The target was a tail protein from a viral metagenome.

Target sequence: MITLAKEKETKKKDEEWDEIDTTPRSMSVGETIEGKFSGTRPGKFGKIFMLDKGDGTVYNIYGGIQFDSVLTQDSVGIRFRIRCLGKEKTSRGMEVWTYKFHKARLTSEQT

Starting minibinder sequence: NEEDDLSENSPAYKRLMRIFRRIKRRLRRMGKEWLIQPLQNQLYKAKSLRAMYEALKNMAEDQGIDFKEILNE

Folding the sequences together gives this model.
């Protein structure tokens, strides 16, 4: 009897390792996400924007042109709230996905 | 006028938008609706009708969608 299904979980136990889900996705209309912008990476279908939630989970988002303008290298480390507003027509009639961005104000940590 | 090639009034542009609609329908049926936004962003950023065509073709081929079938719907 051959049991080949168990290889991933028995390698080492010196440290517990959690898989990080890096599967990229798009935001749904009306969805709001919050997280610390940690950078971009190239994806198969365009640039992927990464936002850390602070609890060990990470958003991996295919962004649009507004993401390119707002989530730049200078924004790394800043916490954002991003809401997907849906499609809007441009001045030349092509529809694009639009978003509302808020960045966290720096406040003193009280605790 | 070079912007007229990318104008939504252009017959070629409208044809590409029909192809895009067909690909969107396939992606939804496959449970891959999340790919529609990046594809649309690629179409928006495209600087020519050829670039739009290639974005549509690349998405279809990468997802195992028969692009020739899409063209003939």
């Amino acid at each position: 009897m051959i049991t080949l299904a168990k290889e991933k979980e028995t390698k080492k136990k010196d440290e517990e390792w959690d898989e990080i889900d890096t599967t990229p996705r798009s935001m749904s209309v009306g969805e709001t996400i919050e997280g610390k912008f940690s950078g971009t990476r190239p994806g198969k279908f365009g640039k992927i924007f990464m936002l850390d939630k602070g609890d060990g989970t990470v958003y991996n988002i295919y962004g649009g042109i507004q993401f390119d303008s707002v989530l730049t290298q200078d924004s790394v480390g800043i916490r954002f709230r991003i809401r997907c507003l849906g499609k809007e027509k441009t001045s030349r009639g092509m529809e694009v996905w639009t978003y509302k961005f808020h960045k966290a104000r720096l406040t003193s940590e009280q605790t | 006028n070079e912007e007229d090639d990318l104008s939504e009034n252009s017959p070629a542009y409208k044809r590409l938008m029909r192809i895009f609609r067909r690909i969107k329908r396939r992606l939804r049926r496959m449970g891959k609706e999340w790919l529609i936004q990046p594809l649309q962003n690629q179409l928006y950023k495209a600087k020519s009708l050829r670039a739009m065509y290639e974005a549509l073709k690349n998405m279809a081929e990468d997802q195992g969608i028969d692009f020739k079938e899409i063209l003939n719907e």

All structures and outcomes described here were computed, not measured, with each variant judged at its predicted interface.

Mutations Q40E and K45R had a plain predicted consequence for complex formation: a gain. The starting binder could not be placed reliably on the target, but this variant docked through helix 2. Its Arg45 formed a salt bridge with target Asp68, lay against Ile65 and hydrogen-bonded to the backbone of Gly63 and Gly64. Binder Glu40 hydrogen-bonded to target Trp97, despite the like charge of target Glu95 nearby. Neither mutation could be credited alone, and the variant became the parent sequence.

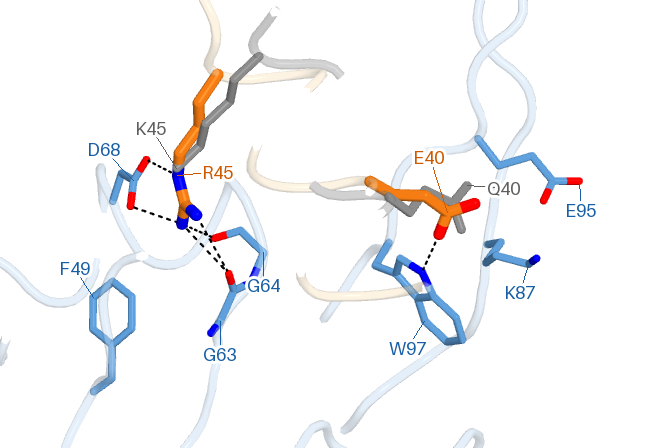
Q40E and K45R near target Gly63, Gly64, Asp68, Glu95 and Trp97, with old side chains gray, new ones orange and target residues blue. Dashes in these pictures mark polar contacts in a single prediction; the text goes by what most predictions agree on, which may be fewer bonds.

With Y13F and L56M, binding was predicted to stay about the same. In helix 1, binder Phe13 still touched target Met94 but, lacking a hydroxyl, lost the hydrogen bond to the backbone of target Arg92. Binder position 56, in helix 3, had no lasting target contact either way. The parent sequence was kept.

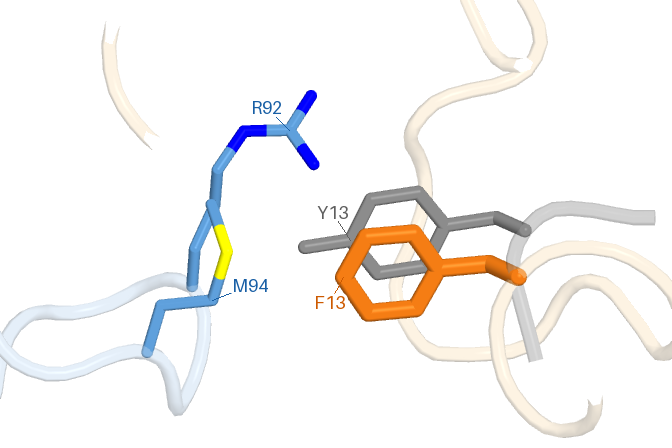
Y13F beside target Arg92 and Met94.

Predicted binding by the L6M, D62S, I70V variant resembled that of the parent sequence. In helix 3, binder Ser62 gave up the aspartate's salt bridge to target Lys44 and most of its contact with Phe45. Binder Met6 only grazed target Arg92, and binder Val70, in helix 4, made no stable contact. None was retained.

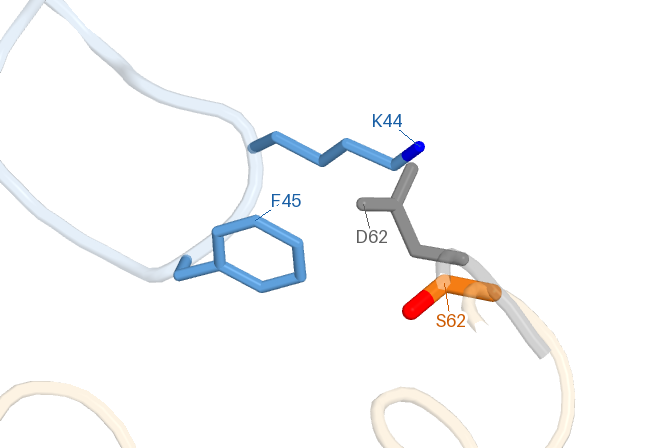
D62S beside target Lys44 and Phe45.

When L6M alone was introduced, predicted binding was essentially unchanged. Leucine and methionine, both hydrophobic, merely brushed target Arg92 from this binder loop, and the parent sequence stood.

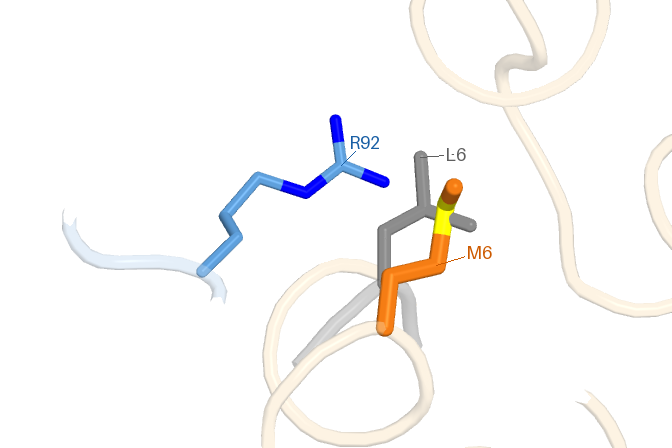
L6M beside target Arg92.

For L6M, F20A and K32L together, the computed effect on complex formation was a gain. Binder Met6 now made a backbone hydrogen bond to target Arg92, and binder Gln42 gained one to the backbone of target Phe45. Binder positions 20 (helix 1) and 32 (helix 2) had no persistent target contact. Since L6M alone had been neutral, one or both probably contributed indirectly, perhaps by shifting the helices. All three mutations were carried forward.

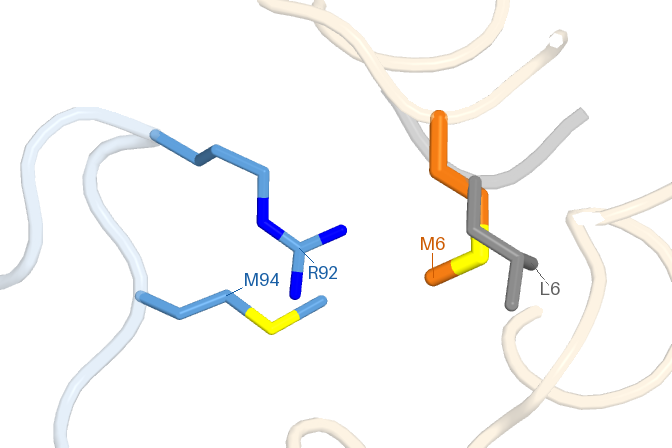
L6M with target Arg92 and Met94.

With R45N, binding was expected to be compromised. Binder Asn45 scarcely reached target Gly64 and Ile65, and the arginine's backbone hydrogen bonds and salt bridge to target Asp68 disappeared. A short, neutral amide apparently could not replace a long, positive side chain. The binder kept Arg45.

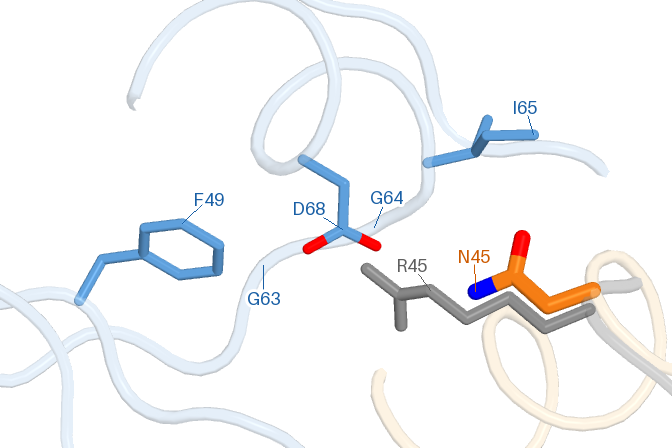
R45N near target Gly63, Gly64, Ile65 and Asp68.

Modelled binding by the Q37S, M59F variant trailed that of the parent sequence. In helix 2, binder Gln37 had rested on target Ser26 and Trp97 and hydrogen-bonded to Tyr99 and the Met27 backbone. Serine kept only the Trp97 contact. Binder position 59, in helix 3, touched target Phe45 either way, so the shorter residue 37 was the likelier cause, though it was not isolated.

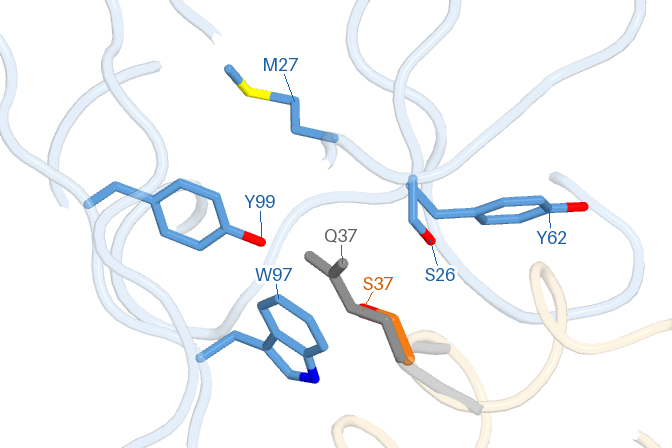
Q37S among target Ser26, Met27, Trp97 and Tyr99.

When M6E and Q37N were introduced, predicted binding weakened. Binder Glu6 traded its backbone hydrogen bond with target Arg92 for a salt bridge. Binder Asn37, one methylene shorter than glutamine, still bonded to target Tyr99 but missed the Met27 backbone. Reach may therefore have mattered, although either mutation could have been responsible.

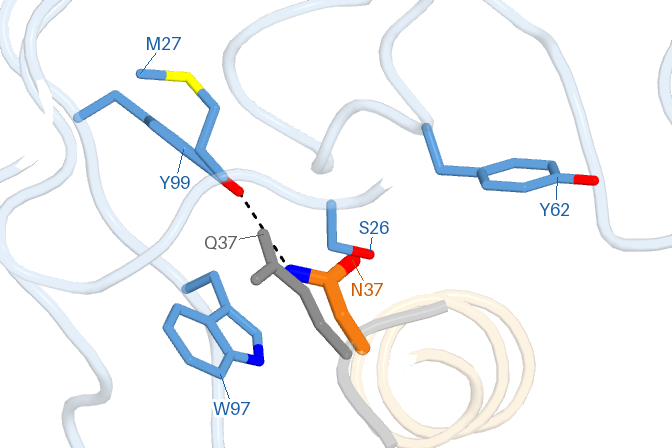
Q37N among target Ser26, Met27, Trp97 and Tyr99.

For N41Y, Q42M and R45H, the predicted consequence was a large loss. No reliable docking emerged. In the parent sequence, binder Asn41, Gln42 and Arg45 had all hydrogen-bonded to target backbone, at Phe45, Gly63 or Gly64. Replacing them together probably dismantled this polar face of helix 2.

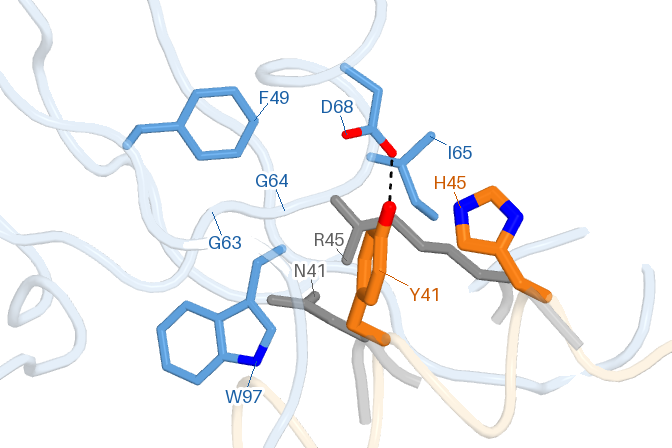
N41Y and R45H near target Gly63, Gly64, Asp68 and Trp97.

With K24Y, binding was predicted to suffer. Binder Lys24, in helix 1, had only skimmed target Glu95, and tyrosine made no consistent contact. Binder Tyr13 also lost its hydrogen bond to target Arg92, and binder Met17 left target Met94. The lysine may have helped position the helix, or offered favorable charge near the glutamate.

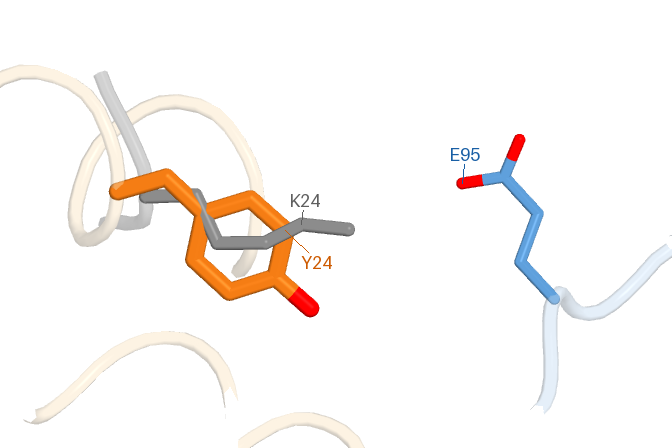
K24Y near target Glu95.

Computed binding by the Q37Y, Q42M, M52Y variant fell far behind that of the parent sequence. The complex could not be modelled with confidence. The mutations replaced two hydrogen-bonding binder glutamines, along with a helix 3 methionine that had touched target Met94. Lost polar contacts and added bulk were both plausible causes.

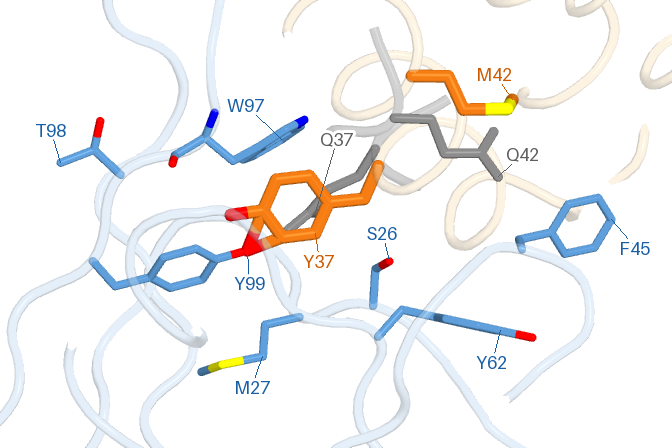
Q37Y and Q42M near target Ser26, Met27, Phe45, Trp97 and Tyr99.

When Y13E, E40I and R45T were introduced, predicted binding weakened greatly, again without a dependable placement. Binder Tyr13 had lain against target Arg92 and Met94, while binder Glu40 and Arg45 had formed salt bridges with target Lys87 and Asp68, respectively. The replacements offered neither the ring nor those charges, but their individual costs were unresolved.

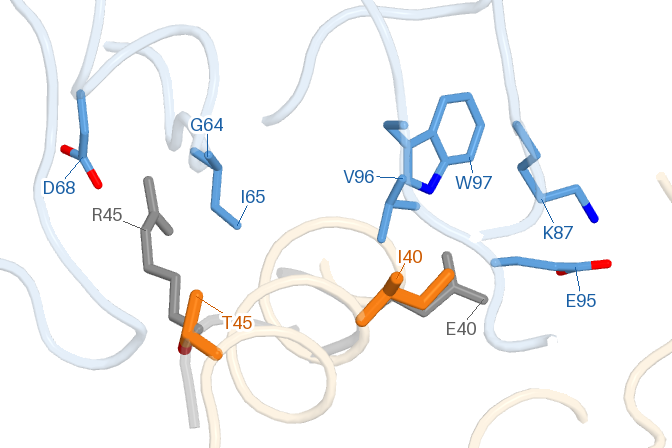
E40I and R45T near target Asp68, Lys87, Glu95 and Trp97.

The modelled consequence of E8V and Y44W for complex formation was a large loss. In its loop, binder Val8 still touched target Arg92 but lost the glutamate's hydrogen bond to the Gly93 backbone. In helix 2, binder Trp44 kept the tyrosine's contacts with target Ile65, Met94 and Val96 and added Thr90 and Arg92. Binder Met52, however, parted from target Met94, so the larger ring may have disturbed neighboring packing.

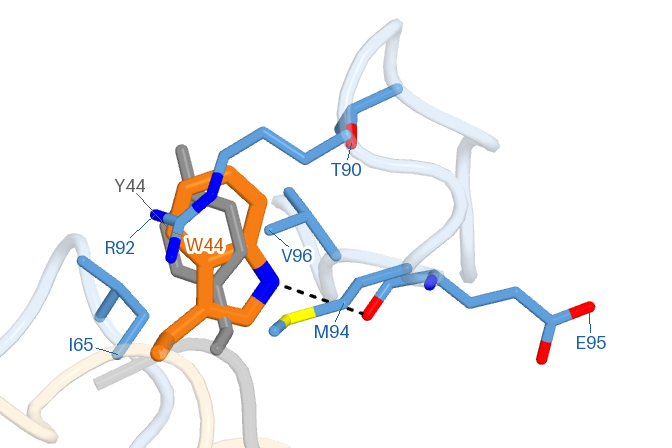
Y44W among target Ile65, Thr90, Arg92, Met94 and Val96.

With M6E and Y44K, binding was expected to be severely compromised. Binder Glu6 lost hold of target Arg92, and binder Lys44 touched target Met94 and Val96 but no longer Ile65. A charged, flexible chain probably suited this hydrophobic patch less well than tyrosine, though it was not tested alone.

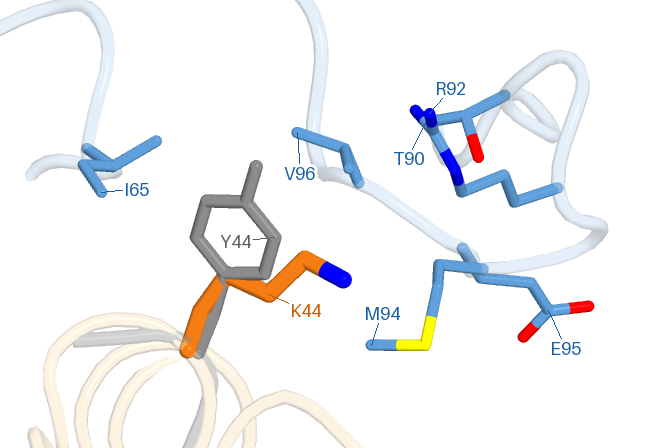
Y44K among target Ile65, Met94 and Val96.

Predicted binding by the Y13F, D62S variant surpassed that of the parent sequence. Binder Phe13 stayed against target Arg92 and Met94 without the tyrosine's hydrogen bond. Binder Ser62 kept contact with target Phe45 but left Lys44, whose backbone gained a hydrogen bond from binder Asn58. Both mutations had appeared in neutral variants earlier, suggesting that their effect depended on the surrounding sequence. Both were carried forward.

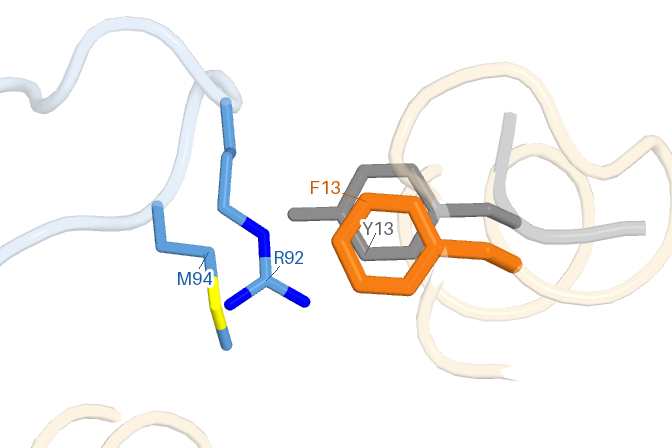
Y13F against target Arg92 and Met94.

When L56M was introduced into this parent sequence, predicted binding improved. Neither side chain made lasting contact with the target from helix 3, so direct contacts did not explain the result. Binder Gln42 regained its hydrogen bond to the backbone of target Phe45, possibly through repacking within the binder. The mutation was retained.

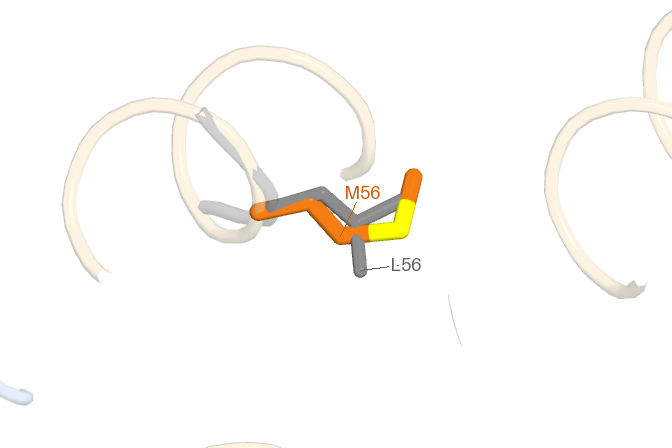
L56M, with no target residue close enough to be drawn.

For W34S and R45F, the computed effect on complex formation was a large loss. Binder position 34, in helix 2, made only glancing contact before and after. Binder Phe45 lay against target Gly64 and Ile65 but could supply neither the arginine's hydrogen bonds nor its salt bridge to target Asp68. Given the R45N result, this probably accounted for at least part of the loss.

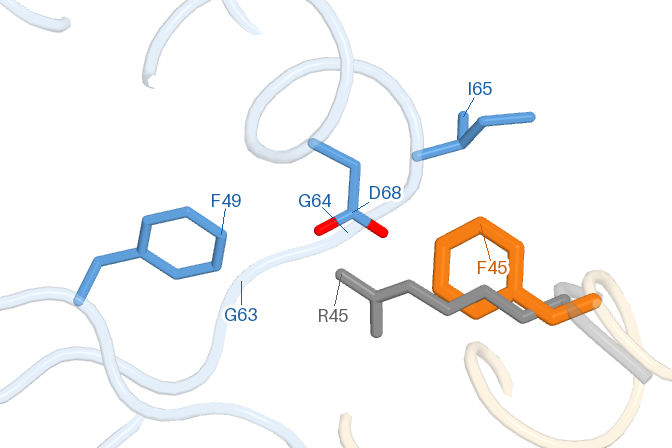
R45F near target Gly63, Gly64, Ile65 and Asp68.

With Q37I and S62W, binding was predicted to be greatly impaired. Binder Ile37 still touched target Ser26 and Trp97, but its nonpolar side chain could not hydrogen-bond to Met27 or Tyr99. Binder Trp62 added contact with target Lys44, while binder Asn41 lost its packing against target Gly64 and Trp97. The missing hydrogen bonds fitted the other results at position 37, although the bulky tryptophan may have contributed.

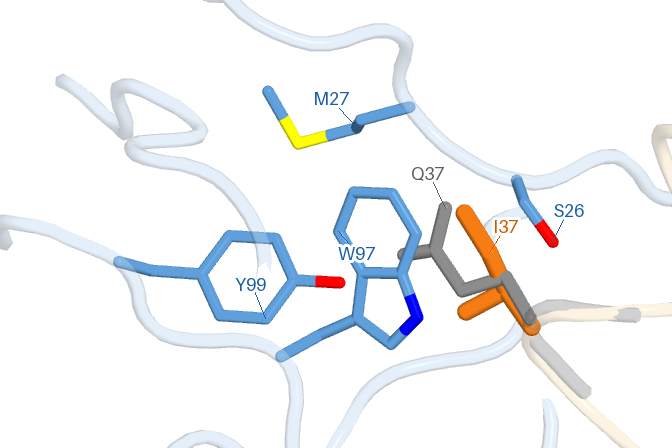
Q37I among target Ser26, Met27, Trp97 and Tyr99.

The best design carried L6M, Y13F, F20A, K32L, Q40E, K45R, L56M and D62S. Its interface was modelled with confidence, and its predicted binding was far better than that of the starting binder.

Final sequence: NEEDDMSENSPAFKRLMRIARRIKRRLRRMGLEWLIQPLENQLYRAKSLRAMYEAMKNMAESQGIDFKEILNE

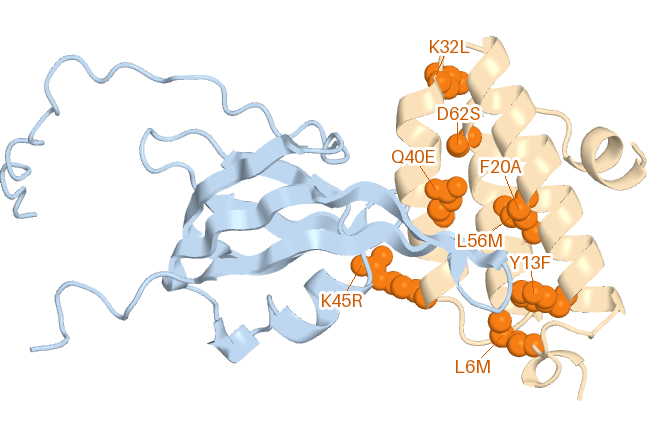
The final complex, with the target pale blue, the binder pale orange and side chains that differ from the start as orange spheres.

Overall, the predictions favored an interface carried by binder helix 2. Position 45 did best as arginine, long and positive enough to reach target Asp68 and the Gly63 and Gly64 backbone. Binder position 37 did best as glutamine, bridging target Met27 and Tyr99, and binder position 44 as tyrosine, on target Ile65, Met94 and Val96, though neither was mutated alone. Binder Glu40 paired with target Lys87 and Trp97, while the amides of binder Asn41 and Gln42 bonded to target backbone.

Around that helix, the favored design covered target Met94 with the binder's hydrophobic Phe13 and Met17, and target Phe45 with binder Leu35 and Met59. The predictions also preferred lysine to tyrosine at binder position 24 and, in the final background, methionine to leucine at 56. They disfavored variants that shortened or removed the hydrogen-bonding side chains of helix 2, or put a larger ring or a charge at binder position 44, even when the new residue touched more of the target.